Engineer: The target is outer membrane protein H from Planctobacterium marinum: MNKFAKTVALSSGFLLVSLYAMARQAPVPVYAVAIDDCQVVTQITLGEEEYEAWQKIQDLEKQMQVIQGPLKTVEAKFSEYGKEMEELNELAVQETEQTLYIDKELLRKTERLADKISALADAHQSDFDAIGELGEKIGEQADIFSDTIESAFEGLDYNQVKIYKADEPLDLEQCYNEQLM

The starting minibinder is: RRYRFRFSSLLRFLVAAVKEVIRELMEEDEDEDDDEDDEGYVRNILKWRAAMRELRQLREAFKLLLR

Backbone model:
Amino acid sequence: MNKFAKTVALSSGFLLVSLYAMARQAPVPVYAVAIDDCQVVTQITLGEEEYEAWQKIQDLEKQMQVIQGPLKTVEAKFSEYGKEMEELNELAVQETEQTLYIDKELLRKTERLADKISALADAHQSDFDAIGELGEKIGEQADIFSDTIESAFEGLDYNQVKIYKADEPLDLEQCYNEQLM
Amino acid sequence: RRYRFRFSSLLRFLVAAVKEVIRELMEEDEDEDDDEDDEGYVRNILKWRAAMRELRQLREAFKLLLR
């Protein structure tokens, strides 16, 4: 009995100290960086409102990943039908300055492919609507800090803005890829 | 950024646009009055090419959405 009571009392005291320390610990700062030619020009710390929006964006992106998993098969079928329609685009209607060729059988095949794509959209409408809603919510949260970023970086030479957490490395590799494209 | 993901609505719009152009092309080819409107024929071909290009772009956007 006394050993159990001492154990419970010690655990409660440690738990209270741990909860107090966690409650006082500031969240990891979030930075916005202005980048020019893959070099950081300047950095600002986002305020509490912008940080909360950043956290909501992270949560919304996790929800989007859950929905995206089942949609890989849908994307594969959409790509298959779309590639077939693209190939038919070149064959069904061929024009020169002197001639016009229209293949009605290929046009009918194209219409059937369009119907298959429409059927895919109908079968997965709830998933597409959910992605659209999540994207809209992400945009709303991103707007919370877009004015802050534009004001803070006004008059600077930069071609990219990144937002990152202080405990995560800033990845500039993607910057080089976007410039090449 | 402010991003509106209306993928299914845009997809339905593009599919409907493709089907409308196909319908017009099939009706004009069946049309006995071939000299009626050459500008309409060219306009429909241009609509066909534009609709296919937009659908390709939407297909690429879908791939990126799932990346």

Analyst: Every structure and outcome here is a computational prediction, and none comes from an assay.

Engineer: The first step is V15A. In the binder's first helix, Val15 rests against the target's Ala114 and Ile117. What does a shorter side chain do?

Analyst: Computed binding goes down, and no reliable arrangement of the complex emerges. Alanine probably leaves a gap in this nonpolar patch. The starting design remains the reference, the best so far, against which each step is judged.

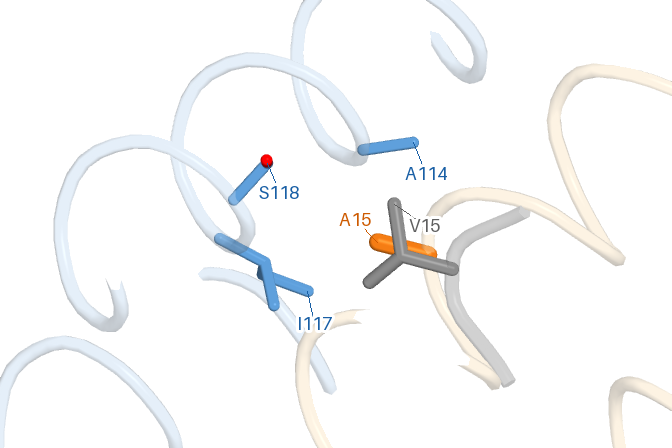
V15A beside target Ala114, Ile117 and Ser118, with the old side chain gray, the new one orange and target residues blue. In every panel, a dashed line is a polar contact in that particular model; the text goes by what most predictions agree on, which may be fewer bonds.

Engineer: What about R6Y? Binder Arg6 sits in the loop before the first helix, with no consistent target contact.

Analyst: Predicted binding is essentially unchanged. The tyrosine only grazes target Glu136, while binder Met26 gains packing and a backbone hydrogen bond with target Lys104. This loop position seems to contribute little, and the mutation is not kept.

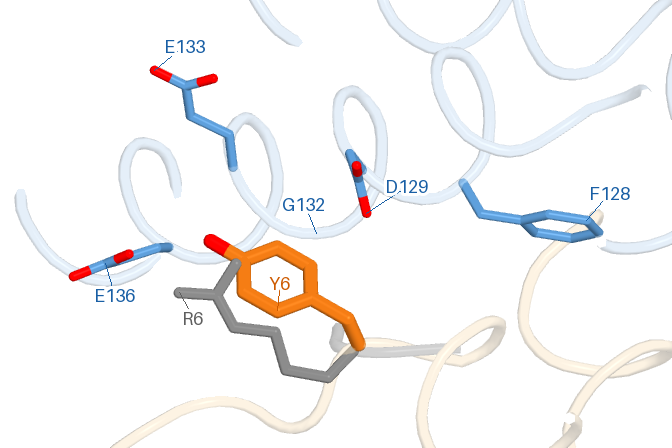
R6Y with target Phe128, Asp129, Gly132, Glu133 and Glu136.

Engineer: In the binder's second helix, Phe62 lies against target Val74, Glu75, Phe78 and Phe128. How does F62H fare?

Analyst: It is predicted to destabilize the complex severely, leaving the binder without a dependable placement. Histidine is smaller and more polar, so it is likely a poor partner for the target's valine and phenylalanines. Phe62 stays.

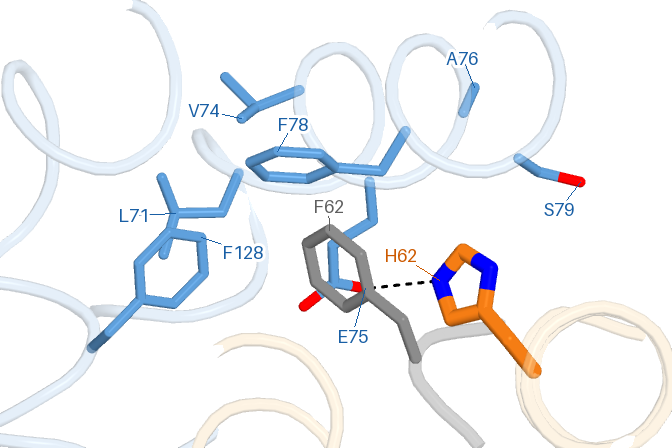
F62H among target Leu71, Val74, Glu75, Phe78 and Phe128.

Engineer: Back at binder Val15, which touches target Ala114 and Ile117, what happens with V15S?

Analyst: Computed binding goes down sharply, further than with alanine, and the docking is again uncertain. Serine likely adds a second cost to the lost bulk, since its hydroxyl would give up water to face a nonpolar surface. The reference keeps valine.

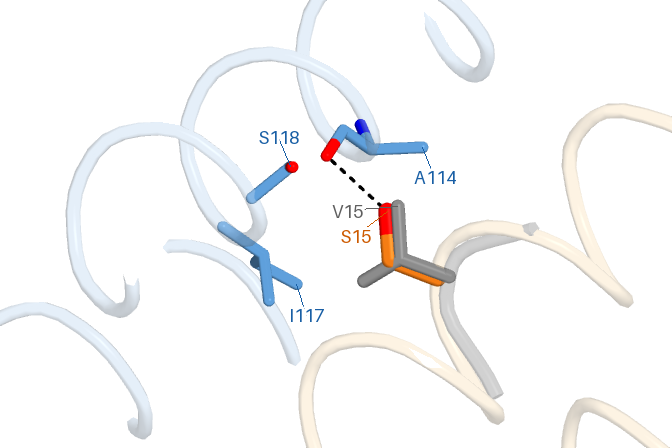
V15S near target Ala114, Ile117 and Ser118.

Engineer: F62Y adds a hydroxyl to the binder ring that meets target Val74, Glu75, Phe78 and Phe128. What is the effect?

Analyst: It is predicted to be very harmful and is dropped. No trustworthy complex is available to inspect, but the hydroxyl may be crowded or lack a hydrogen-bond partner. Together with histidine, this suggests that the site needs a nonpolar ring, and that aromaticity alone is insufficient.

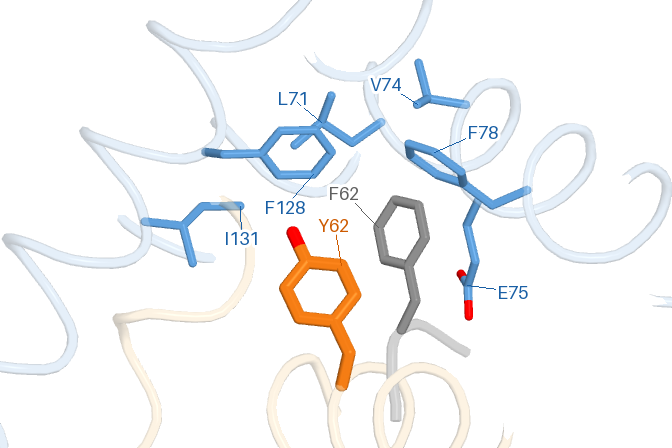
F62Y with target Leu71, Val74, Glu75, Phe78, Phe128 and Ile131.

Engineer: R59E reverses a charge in the second helix. Binder Arg59 lies along target Phe78 and Gly82, hydrogen-bonds to the Gly82 backbone and forms a salt bridge with Glu86.

Analyst: Predicted binding is reduced. The glutamate touches target Phe78 and hydrogen-bonds to Ser79, but the salt bridge is gone, and binder Arg49 loses its bond to the backbone of target Asn89. An acid near target Glu86 probably replaces attraction with repulsion, so Arg59 is retained.

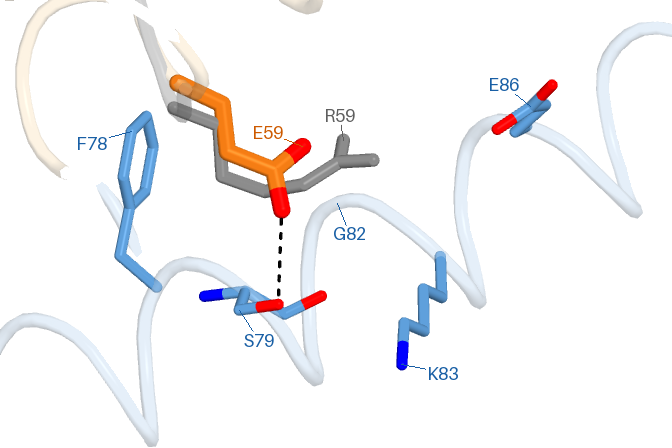
R59E beside target Phe78, Ser79, Gly82, Lys83 and Glu86.

Engineer: Earlier in that helix, binder Tyr41 leans on Leu100 and Ile102 in a target strand. What does Y41T do?

Analyst: It is predicted to improve binding, and this design becomes the reference. Threonine only brushes target Leu100, so the contacts do not explain the gain. The large ring may have fitted awkwardly at this edge of the interface.

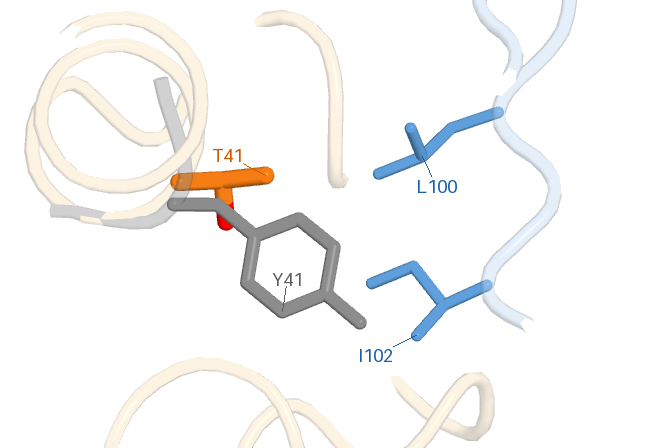
Y41T next to target Leu100 and Ile102.

Engineer: Now take L58F, R59E and F62A together. Binder Leu58 skims target Phe78, Arg59 meets Phe78, Gly82 and Glu86, and Phe62 sits among Val74, Glu75, Phe78 and Phe128.

Analyst: The set is predicted to impair binding greatly and is discarded, with no convincing fit to examine. R59E was already unfavorable alone, and removing the Phe62 ring plausibly leaves a cavity. The effect of L58F cannot be separated from theirs.

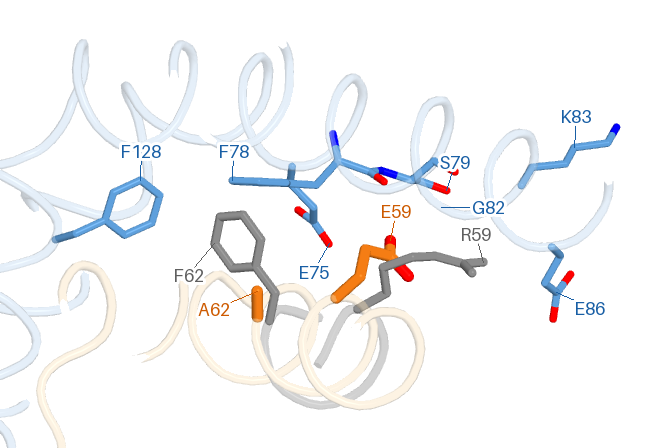
R59E and F62A with target Glu75, Phe78, Gly82, Glu86 and Phe128.

Engineer: Binder Leu55, midway along the second helix, contacts target Phe78 and Met85. What comes of L55E?

Analyst: Predicted binding is greatly reduced, and the binder's position becomes uncertain. Burying a carboxylate against these greasy side chains is likely costly, and nearby target Glu86 may repel it too. The reference stands.

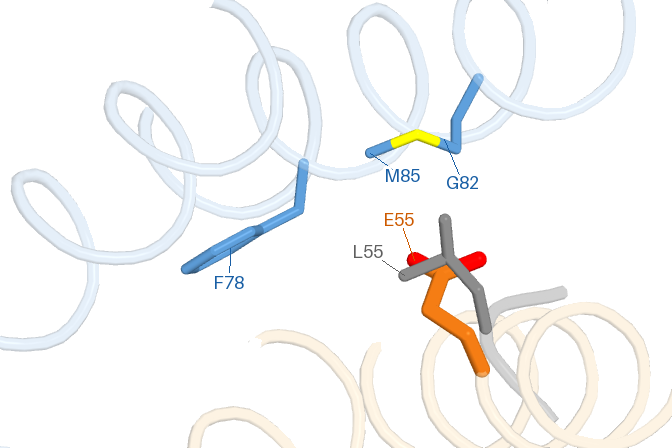
L55E facing target Phe78, Gly82 and Met85.

Engineer: F5P changes the binder's opening loop, where Phe5 makes no lasting target contact in the current reference.

Analyst: Computed binding goes up, so Pro5 joins Thr41 in the reference. Proline makes no lasting contact either, but binder Leu55, Arg59 and Leu65 gain packing against target Gly82, Lys83 and Phe128, respectively. Proline restricts the backbone, which might help the helices settle, though that link is speculative.

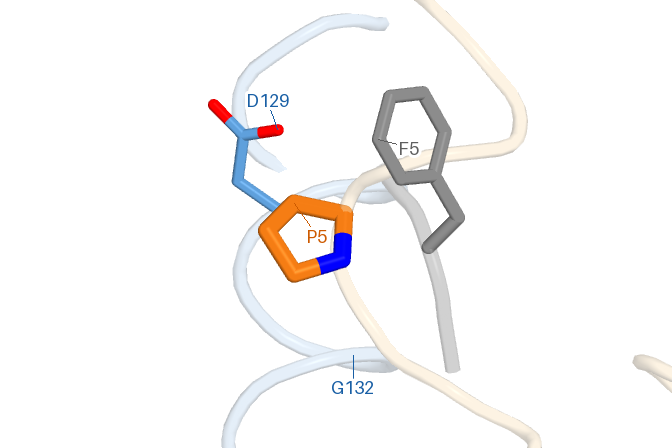
F5P near target Asp129 and Gly132, with the old binder overlaid on the new arrangement.

Engineer: How about S9R, M52L and K63R? Binder Ser9, in the first helix, has no regular partner. In the second, Met52 touches target Met85 and Asn89, and Lys63 touches target Glu75.

Analyst: Together they are predicted to destabilize the complex greatly, and none is adopted. No credible bound structure results. Branched leucine may fit poorly where flexible methionine lay, but this step cannot single out a cause.

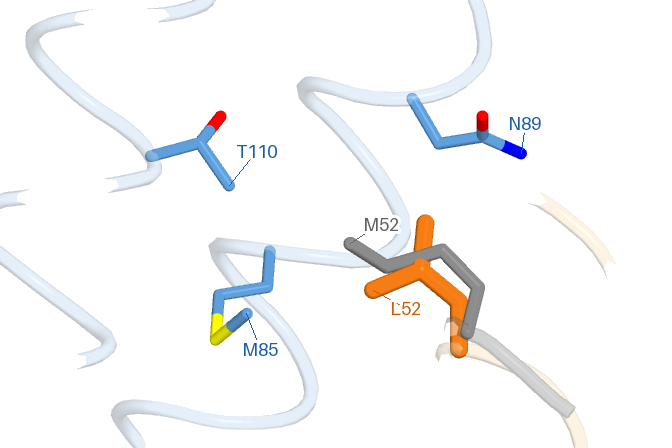
M52L with target Met85, Asn89 and Thr110.

Engineer: Next come S8N, V42R and L55I. Binder Ser8 touches target Phe128, Val42 in the second helix has no steady partner, and Leu55 meets target Phe78, Gly82 and Met85.

Analyst: The combination is predicted to be helpful, and all three enter the reference. Asn8 keeps the contact with target Phe128, Arg42 just reaches Glu95, and Ile55 lies against Gly82, Met85 and Glu86.

Binder Leu58 now packs against target Phe78, Trp48 adds target Ala92, and Arg49 gains a salt bridge with target Glu90. Unlike glutamate, isoleucine keeps position 55 nonpolar, and its shape may reseat the helix. Still, no single mutation can take the credit.

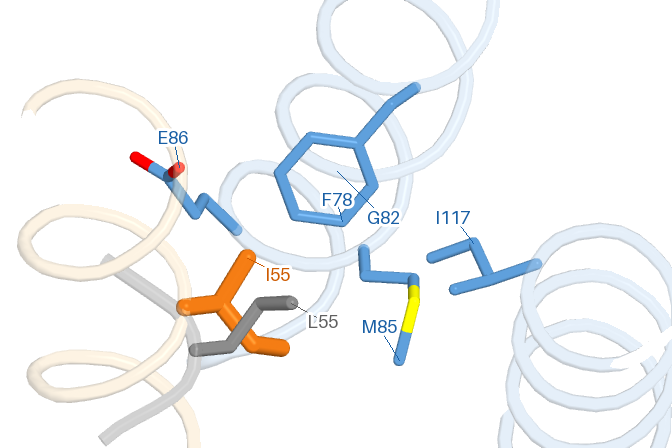
L55I among target Phe78, Gly82, Met85, Glu86 and Ile117.

Engineer: Consider V18S, D38E and L46R. Binder Val18, in the first helix, rests on target Met85, while Asp38 and Leu46 in the second have no persistent target contacts.

Analyst: Computed binding goes down steeply, so the reference holds. Ser18 loses target Met85, Glu38 only grazes target Leu100, and Arg46 finds no partner. Other contacts shift both ways, with binder Trp48 and Arg49 losing their packing on target Ala92 and Val93, respectively. Losing the nonpolar valine is a plausible cause, although it is not isolated.

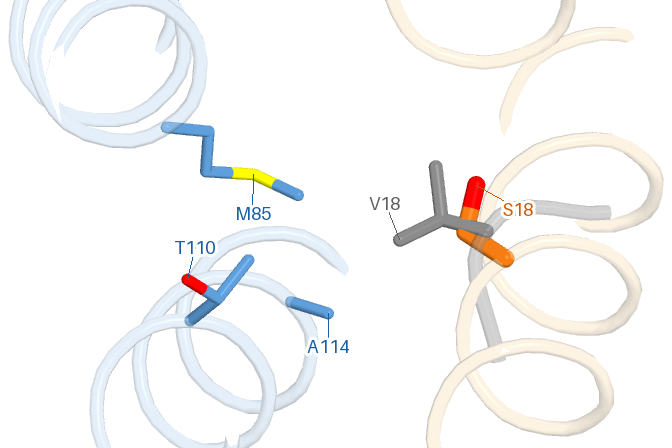
V18S near target Met85, Thr110 and Ala114.

Engineer: F7W enlarges the ring at the start of the first helix, where binder Phe7 contacts target Phe128.

Analyst: That is predicted to impair binding, and Phe7 stays. Tryptophan still touches target Phe128, and binder Leu11 and Val15 gain contacts with target Phe128 and Ser118, respectively. However, binder Arg59 loses a hydrogen bond to target Ser79, and Leu65 leaves target Ile131. The bigger ring may nudge the second helix out of place.

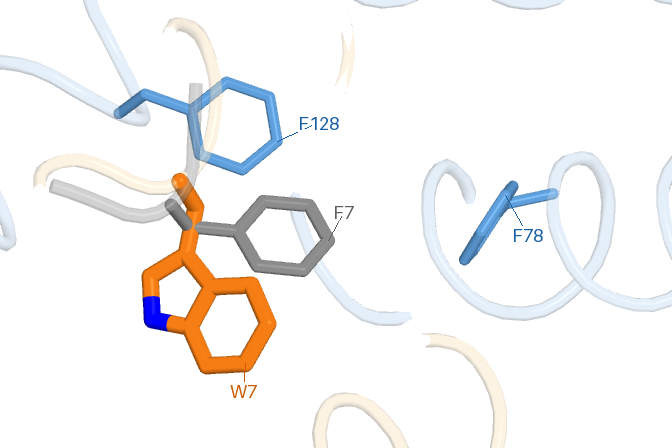
F7W beside target Phe78 and Phe128.

Engineer: What of V15A, W48H and K63R? Binder Val15 touches target Ala114 and Ile117, and Lys63 touches Glu75. Binder Trp48, in the second helix, hydrogen-bonds to target Asn89 and nestles against Ala92, Val93, Leu107 and Thr110.

Analyst: The trio is predicted to be very harmful, yields no well-defined complex and is set aside. V15A was unfavorable by itself. Histidine probably cannot cover the surface that tryptophan spans, though its share of the loss is unknown.

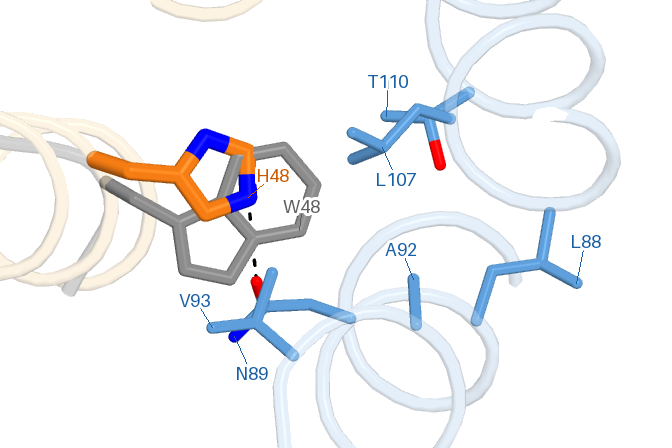
W48H with target Asn89, Ala92, Val93, Leu107 and Thr110.

Engineer: Then there are Y3T, A16R and R23Q. Binder Tyr3, in the opening loop, touches target Met64 and Gly135. Ala16 and Arg23, in the first helix, have no stable target contacts.

Analyst: Predicted binding is about unchanged, and the reference stays. None of the new side chains holds on to the target. Binder Val15 gains target Ser118, while Leu11 loses target Ile117. The Tyr3 contacts appear dispensable, at least in this combination.

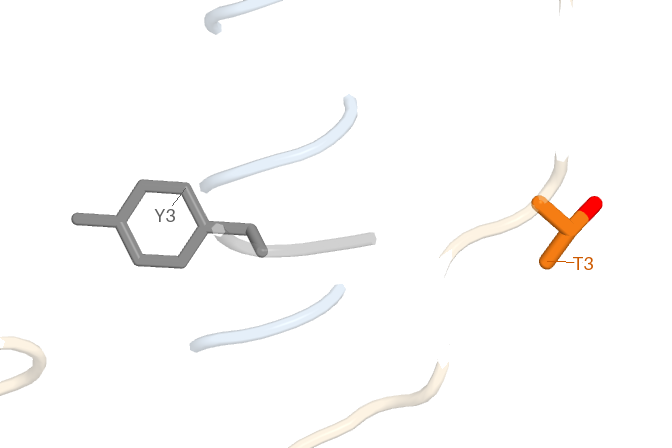
Y3T with the old binder overlaid on the new arrangement and no target residue close enough to draw.

Engineer: And S9R, D34G and K63R? Binder Ser9 and Asp34, the latter early in the second helix, lack steady partners, while Lys63 rests against target Glu75.

Analyst: They are predicted to be harmless but bring no gain, so they are not kept. Arg9 and Gly34 stay clear of the target, and Arg63 only brushes its Glu75. This casts suspicion on M52L in the earlier step with S9R and K63R, although the reference has changed since then and D34G is also present.

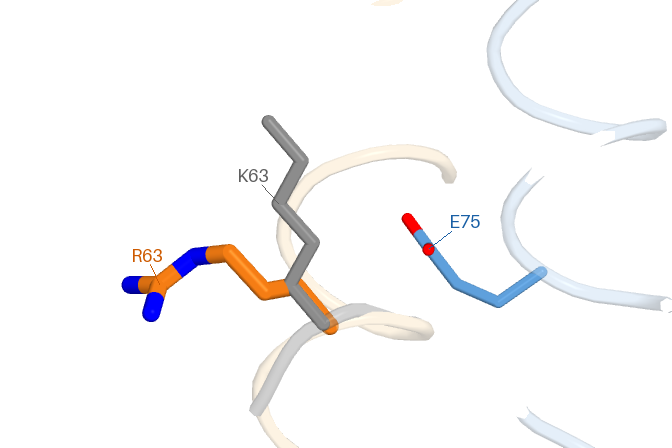
K63R next to target Glu75.

Engineer: Which design is best overall?

Analyst: The one carrying F5P, S8N, Y41T, V42R and L55I. Its predicted binding is greatly improved over the start, and its interface is modelled with confidence: RRYRPRFNSLLRFLVAAVKEVIRELMEEDEDEDDDEDDEGTRRNILKWRAAMREIRQLREAFKLLLR

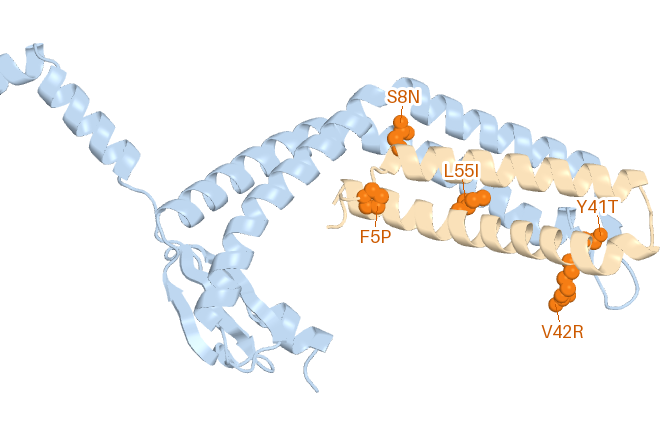
The whole final complex, with the target pale blue, the binder pale orange and side chains that differ from the start as orange spheres.

Engineer: So what does this target want from a binder?

Analyst: The predictions favor two helices presenting well-fitted nonpolar side chains. Single mutations give the clearest support for binder Phe62 against target Val74, Phe78 and Phe128, Val15 against Ala114 and Ile117, and leucine or isoleucine at 55 against Met85. Keeping binder Val18, Trp48 and Met52 also looks prudent, though that evidence comes from combinations. Binder Leu11, Ile22, Met26, Ile45, Leu65 and Leu66 extend the modelled packing but are untested.

Around that core, the predictions favor positive charges facing the target's acids, most clearly binder Arg59 at Glu86. Binder Arg12, Lys19, Arg49 and Arg56 make similar modelled pairings. At the edges, threonine is favored over tyrosine at binder position 41, and proline over phenylalanine at 5.

The predictions argue against shrinking binder Val15, putting polar groups at 15, 55 or 62, placing an acid at 59, and enlarging Phe7 to tryptophan.